Editing a nanobody against a bacterial carrier domain-containing protein

The target, a bacterial carrier domain-containing protein: MSNSVQTQTSTQEELEQWVLTTCRDLGLTVETAADDFFEAGGTSLTAIRLIAQAEETYGEDALTPDDLFARSAVRDIAASILQNDRD

The starting nanobody, numbered sequentially rather than by an antibody scheme: QVQLVESGGGLVQAGGSLRLSCAASGYTFSILAMGWYRQAPGKERELVAGIVSFSGSTYYADSVKGRFTISRDNAKNTVYLQMNSLKPEDTAVYYCAAIADFGNIKKYWGQGTQVTVSS

This is the structural model for those sequences.
Amino acid sequence: MSNSVQTQTSTQEELEQWVLTTCRDLGLTVETAADDFFEAGGTSLTAIRLIAQAEETYGEDALTPDDLFARSAVRDIAASILQNDRD
Amino acid sequence: QVQLVESGGGLVQAGGSLRLSCAASGYTFSILAMGWYRQAPGKERELVAGIVSFSGSTYYADSVKGRFTISRDNAKNTVYLQMNSLKPEDTAVYYCAAIADFGNIKKYWGQGTQVTVSS
Repeated sequence: MSNSVQTQTSTQEELEQWVLTTCRDLGLTVETAADDFFEAGGTSLTAIRLIAQAEETYGEDALTPDDLFARSAVRDIAASILQNDRD
Repeated sequence: QVQLVESGGGLVQAGGSLRLSCAASGYTFSILAMGWYRQAPGKERELVAGIVSFSGSTYYADSVKGRFTISRDNAKNTVYLQMNSLKPEDTAVYYCAAIADFGNIKKYWGQGTQVTVSS
């Protein structure tokens, strides 16, 4: 499911699926990449947990609070992880 | 609560410019981030640009990078979207959004402003 080796080879689609699965595991009602983390029930606690899981899976600074608050749709969260992996 | 009112939309020729404004009122100190979204008929709503209150960090969709600029005037509790080099594909209803924390984090939306870019 998740990419356990923290590589740069993840695609946008793979990251979107990871975000959907992870958000559902945190209790959010997300169905598609268009769904929004906060509109789906995201809280400060689940935001911290999502950020921590992104770092565990994809490396330090894979997802930041700035990223999440500025771009909170699933597709945009995935795009942030993809871009930060290159930076 | 936070209320958001957009203005500045309209009809413009391709290659032209528009400046959208979004005035926030209410308990605006709780705002964590603001942004602009757009939705064209038959398409999903998409992020255009965002700005984080505490860091000033800005984010842009790839389709608007280099053409659109988001900025904020803290004294007026207003965010702006400067849209240059407009294309027909930029035609959409543009929505202002804010994320605010009142003990729970909530997302607030304006009513939208129509931008139409004629060829």

All structures and binding outcomes here are computed predictions, untested by experiment.

Round 1 changes the nanobody's CDR2: Ser57 to Tyr, Thr58 to Ile and Tyr59 to Phe. How does this compare with the start?

Prediction: It ranks far better and becomes the reference. Tyr57 trades serine's hydrogen bond with target Asp66 for packing against Asp66 and Ala70. Phe59, lacking a hydroxyl, gives up hydrogen bonds to target Asp67 and keeps only Arg71. Ile58 makes no lasting contact. Aromatic coverage may suit this helix better than polar bonds.

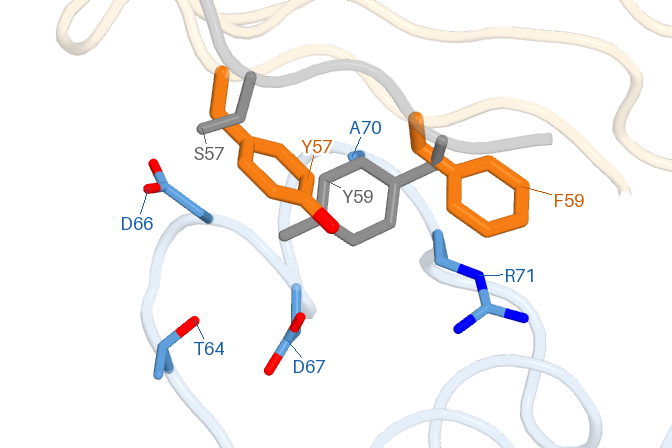
Tyr59 to Phe and Ser57 to Tyr near target Asp66, Asp67, Ala70 and Arg71, with old side chains gray, new ones orange and target residues blue. These views use one predicted model apiece and draw its polar contacts as dashes; a bond that most other predictions lack is treated as absent in the text.

Round 2 tries Tyr57 to Ser, Phe59 to Tyr and, in CDR3, Ile105 to Val. What follows?

Prediction: Predicted binding is far weaker. The hydrogen bonds to target Asp66 and Asp67 return, but position 57 leaves Ala70, and the shorter Val105 misses target Thr43 and Phe69. Lost packing seems to outweigh the bonds.

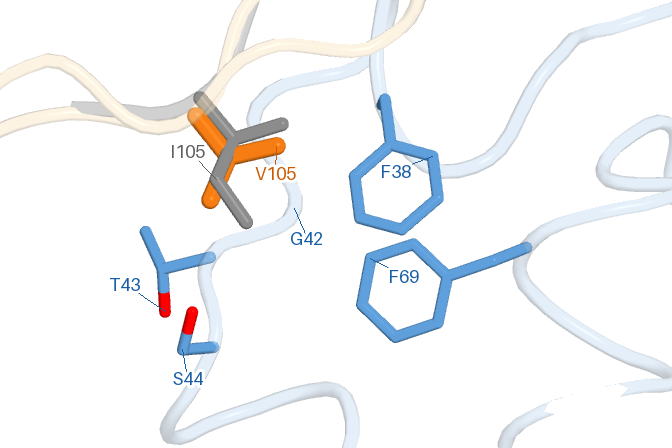
Ile105 to Val beside target Phe38, Thr43, Ser44 and Phe69.

Round 3 combines Ala33 to Ser in CDR1 with Gly50 to Ala and Ser53 to Ile in CDR2. How does it rank?

Prediction: It ranks better and is the new reference. Ser33 keeps touching target Phe69 and adds a hydrogen bond to its backbone. Ala50's methyl reaches target Ala70, which glycine did not, while position 53 stays off the interface. These small additions plausibly tighten the fit.

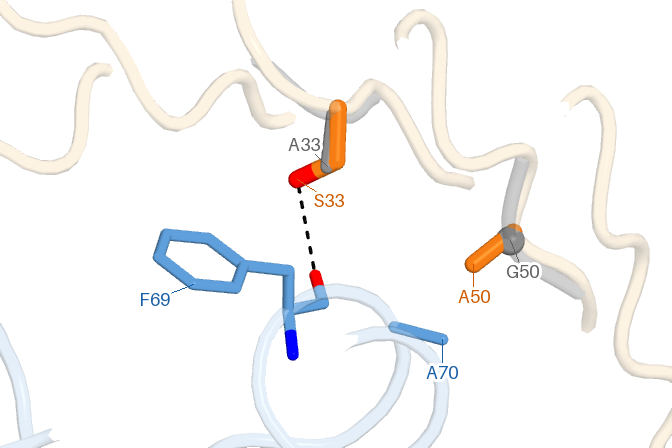
Ala33 to Ser and Gly50 to Ala beside target Phe69 and Ala70.

What comes of Ser33 to Gln, Val52 to Gln and Phe54 to Asn in round 4?

Prediction: The variant ranks far worse, with no reliable placement on the target. All the replaced residues touched target Phe69, and CDR2's Val52 also met Asp66 and Ala70. Polar amides probably suit this largely nonpolar patch poorly.

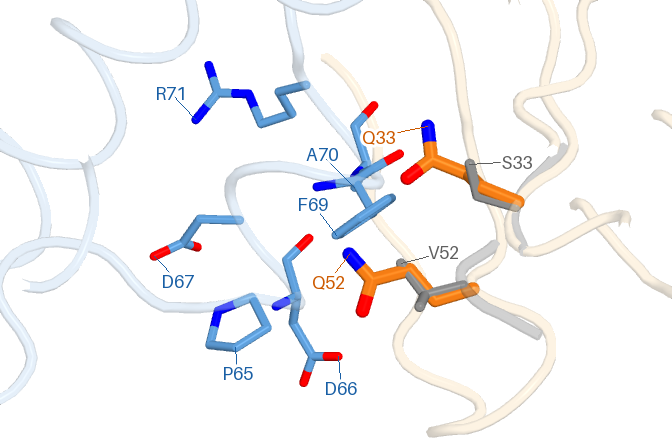
Val52 to Gln and Ser33 to Gln, overlaid on the earlier pose near target Asp66, Phe69 and Ala70.

Round 5 makes Leu32 to Lys in CDR1, Val52 to Ile and Tyr57 to Ser. Stronger or weaker?

Prediction: Binding is predicted to be far weaker. Lys32 and Ile52 keep their predecessors' partners, but Ser57 swaps ring packing for a hydrogen bond to target Asp66, and the binder's Phe54 leaves target Phe69. Those losses may explain the drop.

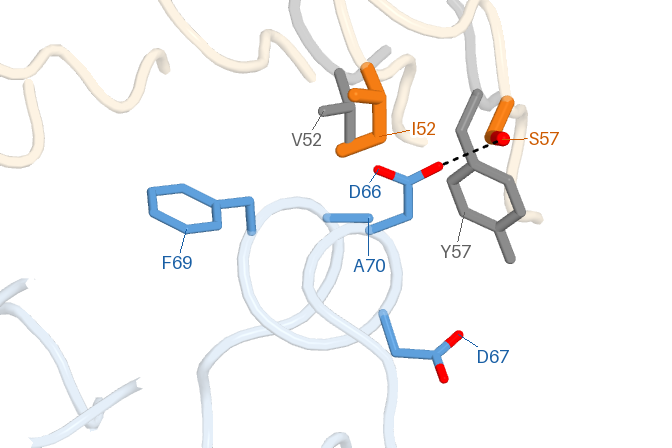
Val52 to Ile and Tyr57 to Ser near target Asp66, Phe69 and Ala70.

How does round 6 fare, with Val52 to Ile, Phe59 to Asn and CDR3's Lys107 to Thr?

Prediction: It ranks far worse and yields no dependable pose. Asparagine removes the ring that lay against target Arg71. Threonine cannot reproduce lysine's salt bridge to target Asp36, and lysine also touched Glu39 and hydrogen-bonded to Ser72.

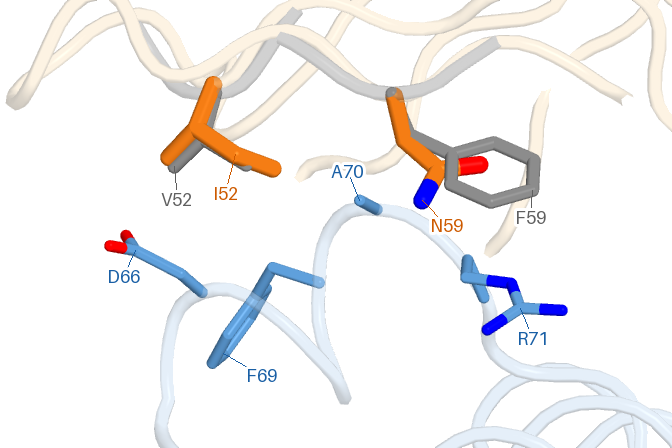
Val52 to Ile and Phe59 to Asn, overlaid on the earlier pose near target Phe69, Ala70 and Arg71.

Round 7 brings Leu32 to Asn, Val52 to Ala and CDR3's Ile99 to Phe. What happens?

Prediction: The ranking is far worse, and the complex is too uncertain to read. Ile99 lay against target Phe38 and Phe69. A ring may crowd that spot, while Asn32 and Ala52 offer Phe69 less nonpolar surface.

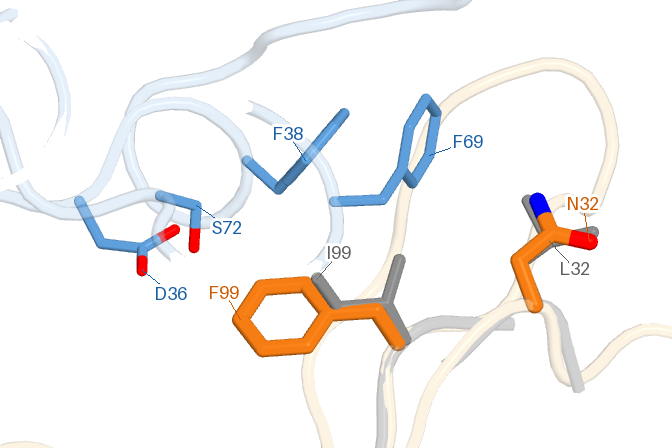
Ile99 to Phe and Leu32 to Asn, overlaid on the earlier pose near target Phe38 and Phe69.

Where do Leu32 to Asp, Tyr57 to Ser and Lys107 to Arg leave round 8?

Prediction: Predicted binding ends up far weaker. Arg107 preserves the salt bridge to target Asp36 and the bond to Ser72. Likelier causes are Asp32, which sets a charge against target Phe69, and the loss of Tyr57's packing.

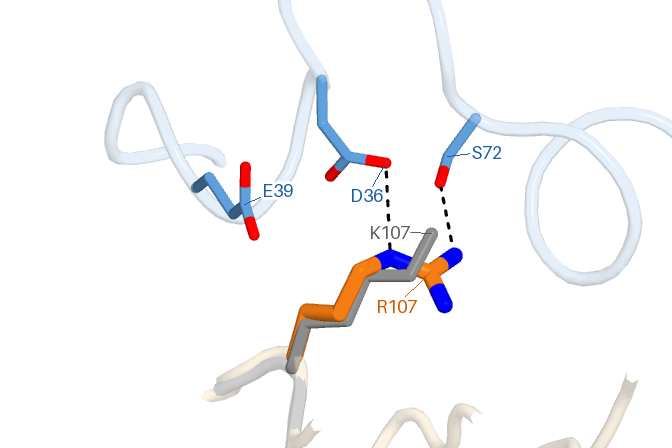
Lys107 to Arg beside target Asp36, Glu39 and Ser72.

Round 9 tests Leu32 to Met, Ala50 to Ser and CDR2's Ser55 to Ala. What is the result?

Prediction: It ranks worse. Met32 still meets target Phe69, and Ser50 adds a hydrogen bond to the backbone of target Ala70. However, Ala55 cannot hydrogen-bond to target Asp66 and the binder's Phe54 loses its contact, which may cost more.

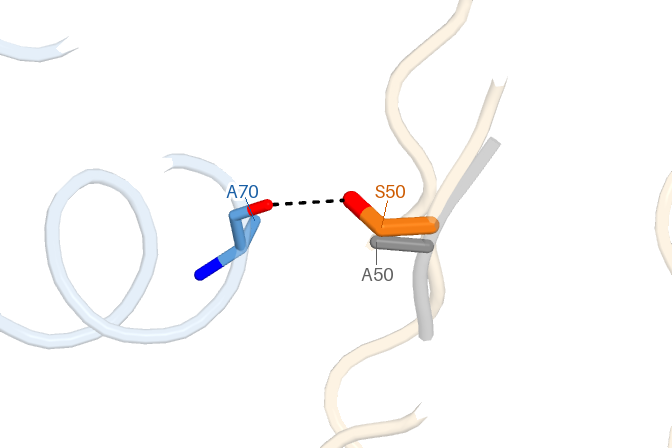
Ala50 to Ser beside target Ala70.

What do Ser33 to Arg, Phe54 to Lys and Phe59 to Tyr do in round 10?

Prediction: They make predicted binding far weaker. Arg33 bonds to the target backbone at Ala70 instead of Phe69, Lys54 loses Phe69, and Tyr59 touches only Arg71, as before. The binder's Val52, Ile99 and Lys107 also shed contacts, suggesting that the long charged side chains disturb the fit.

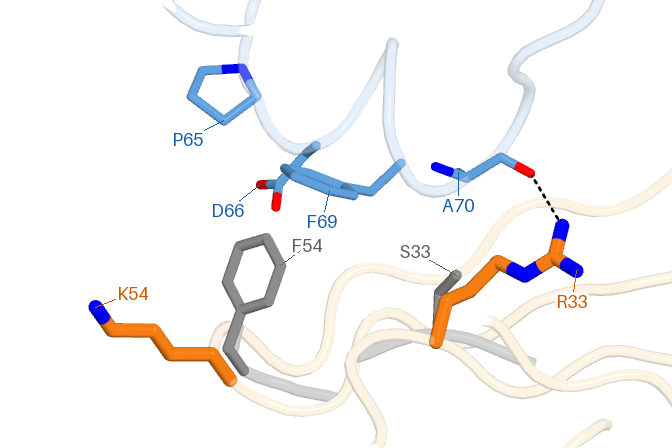
Ser33 to Arg and Phe54 to Lys near target Asp66, Phe69 and Ala70.

Round 11 uses Phe59 to Met, CDR3's Asp101 to Glu and Lys107 to Ile. How does it compare?

Prediction: The ranking is worse. Met59 covers target Ala70 as well as Arg71, and Glu101 loses only a glancing contact with target Ser44. Ile107 rests against target Asp36 and Glu39 without the salt bridge or the Ser72 bond, a plausible cost.

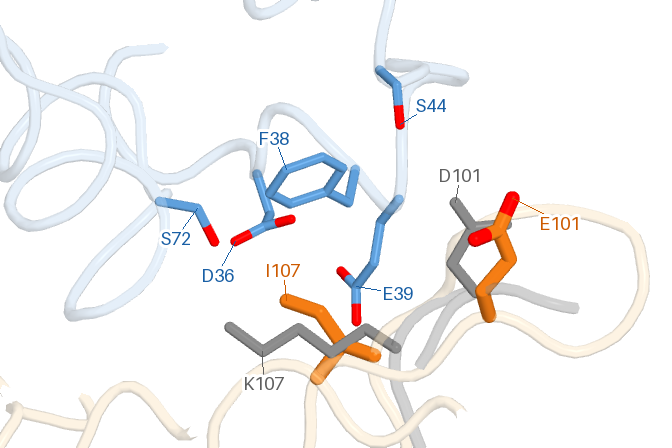
Lys107 to Ile and Asp101 to Glu near target Asp36, Glu39, Ser44 and Ser72.

Round 12 applies Tyr57 to Ser, Phe59 to Tyr and Ile105 to Val to the current reference. What results?

Prediction: Predicted binding is weaker, by less than in round 2. Hydrogen bonds to target Asp66 and Asp67 again come with thinner packing: Val105 keeps only target Phe38, and the binder's Val52 loses target Phe69.

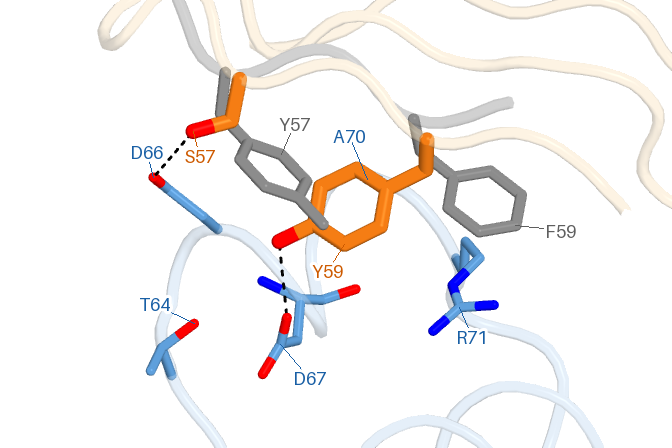
Phe59 to Tyr and Tyr57 to Ser near target Asp66, Asp67, Ala70 and Arg71.

And round 13, with Ile53 to Ser, Tyr57 to Ser and Phe59 to Tyr?

Prediction: It ranks worse, even with Ile105 intact. Position 53 makes no steady contact either way. Ser57 and Tyr59 regain their hydrogen bonds, but the binder's Ser33 and Val52 stop packing against target Phe69, which again points to the value of Tyr57 with Phe59.

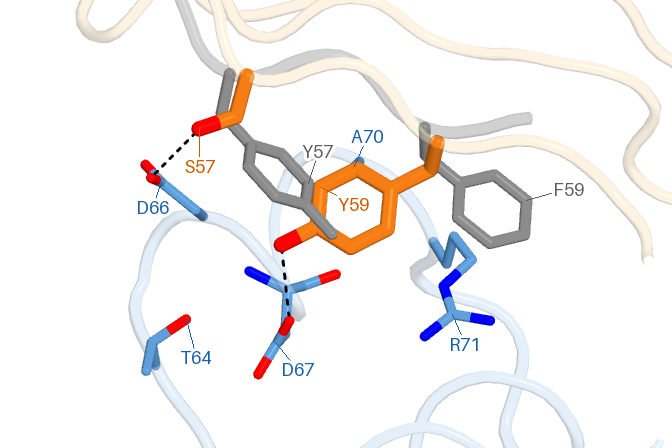
Phe59 to Tyr and Tyr57 to Ser beside target Thr64, Asp66, Asp67, Ala70 and Arg71.

Round 14 joins Val52 to Ile, Phe54 to Tyr and Phe59 to Asn. Better or worse?

Prediction: It ranks far worse. Asn59 gains a hydrogen bond to target Arg71, but Ile52 loses target Asp66 and Tyr54 comes away from target Phe69. The new bond apparently cannot make up for looser packing.

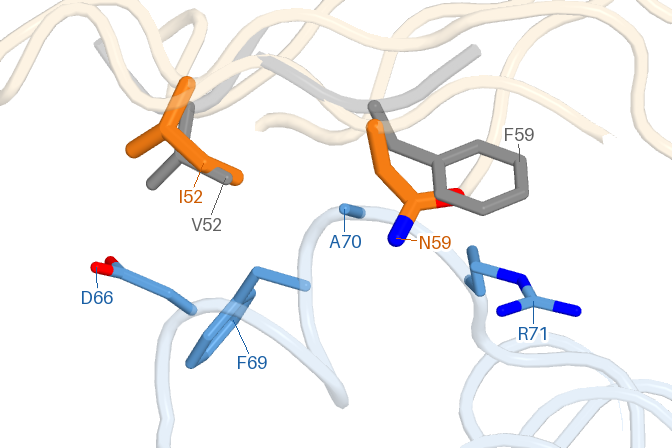
Val52 to Ile and Phe59 to Asn near target Asp66, Phe69, Ala70 and Arg71.

What is the effect of Leu32 to Ile, Phe54 to Met and Asp101 to Ser in round 15?

Prediction: Predicted binding is about unchanged, and the reference stays. Ile32 takes over leucine's contact with target Phe69, while Met54 and Ser101 make no lasting contact. Phe54's ring therefore looks dispensable, so its lost contact is unlikely to explain earlier drops alone.

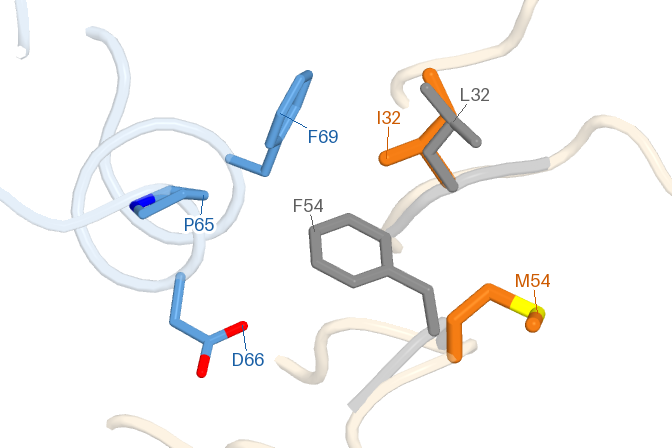
Leu32 to Ile and Phe54 to Met near target Pro65, Asp66 and Phe69.

Round 16 introduces Ser55 to Asp, Ile99 to Tyr and Lys107 to Ser. What happens?

Prediction: It ranks far worse, and the nanobody adopts a different pose. Asp55 bonds to target Ser44 instead of Asp66, Tyr99 moves to target Ile48, Arg49 and Ala52, and Ser107 loses contact. Repulsion from Asp66, added bulk and the missing salt bridge could each disfavor the original pose.

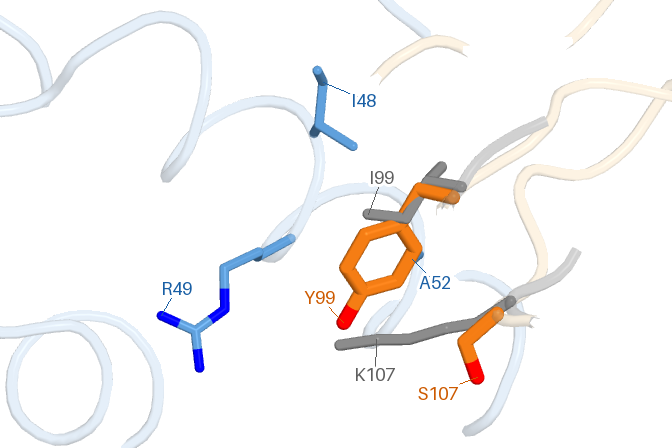
Ile99 to Tyr and Lys107 to Ser, with the old binder overlaid on the new pose near target Ile48, Arg49 and Ala52.

How do Leu32 to Phe, Val52 to Pro and Ser55 to Pro perform in round 17?

Prediction: The variant ranks far worse, without a trustworthy pose. Prolines may distort CDR2 and remove the hydroxyl that bonded to target Asp66, while Phe32 adds bulk beside target Phe69.

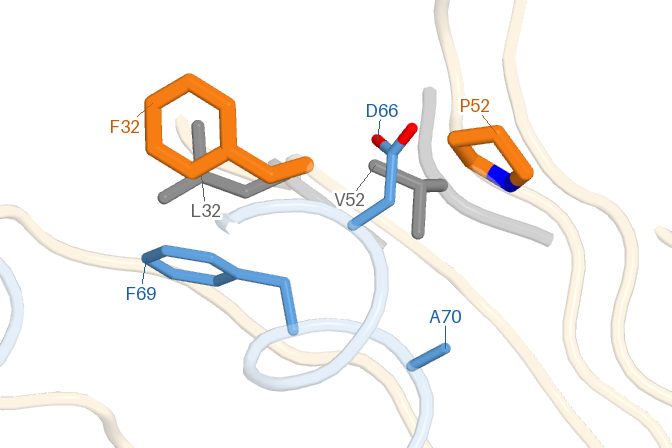
Val52 to Pro and Leu32 to Phe, overlaid on the earlier pose near target Asp66, Phe69 and Ala70.

Round 18 has Ala50 to Trp, Val52 to Leu and Lys107 to Gly. Where does it land?

Prediction: Its ranking is far worse, and no convincing complex emerges. Tryptophan and leucine probably overfill the space against target Ala70, and glycine has no side chain to pair with target Asp36.

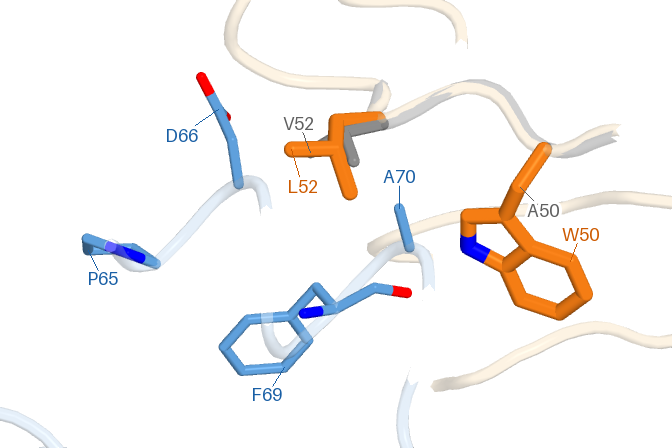
Val52 to Leu and Ala50 to Trp, overlaid on the earlier pose near target Asp66, Phe69 and Ala70.

What follows from Phe54 to Tyr, Ile99 to Val and Lys107 to Leu in round 19?

Prediction: Expected binding is far weaker. Tyr54 only grazes the target, and Val99 keeps target Phe38 but falls short of Phe69. Leu107 lies against target Asp36 and Glu39 with no charge to complement them.

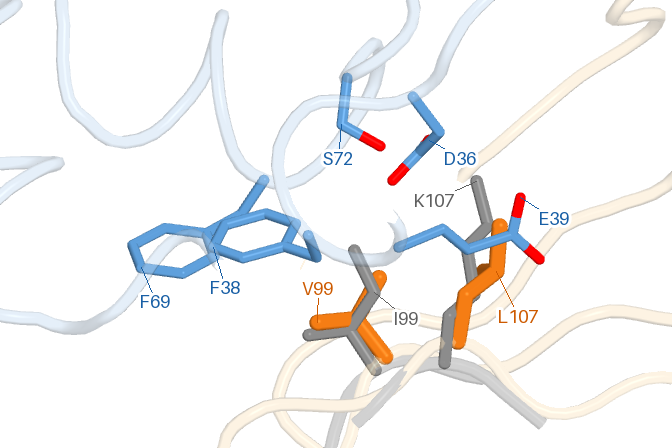
Lys107 to Leu and Ile99 to Val near target Asp36, Phe38, Glu39 and Phe69.

The best design overall is round 3's, which also carries round 1's edits and ranks far better than the start: QVQLVESGGGLVQAGGSLRLSCAASGYTFSILSMGWYRQAPGKERELVAAIVIFSGYIFYADSVKGRFTISRDNAKNTVYLQMNSLKPEDTAVYYCAAIADFGNIKKYWGQGTQVTVSS

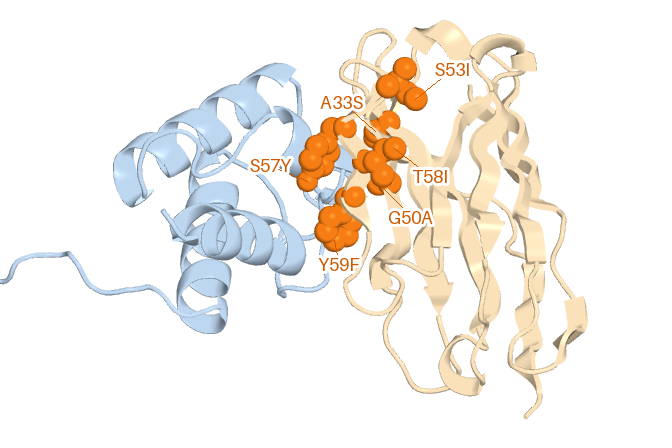
The final complex, with the target pale blue, the binder pale orange and side chains that differ from the start as orange spheres.

Because edits came in groups, single positions are judged by inference. The predictions favor close nonpolar packing around target Phe38, Phe69 and Ala70, supplied by the binder's Val52, Ile99, Ile105, leucine or isoleucine at 32, and a small Ala50. They favor Tyr57 over target Asp66 and Ala70, paired with Phe59 against target Arg71.

The favored polar links run from binder Ser33 to the target's Phe69 backbone, from Ser55 to target Asp66, and from the positive Lys107 to target Asp36 and Ser72. Framework Glu44 and Trp109, never edited, pair with target Arg75 and Glu39. Binder positions 54 and 101 appear to allow some change.

The predictions disfavor replacing Val52, resizing Ile99, neutralizing position 107, placing charges beside target Phe69, and trading Tyr57's packing for a hydrogen bond.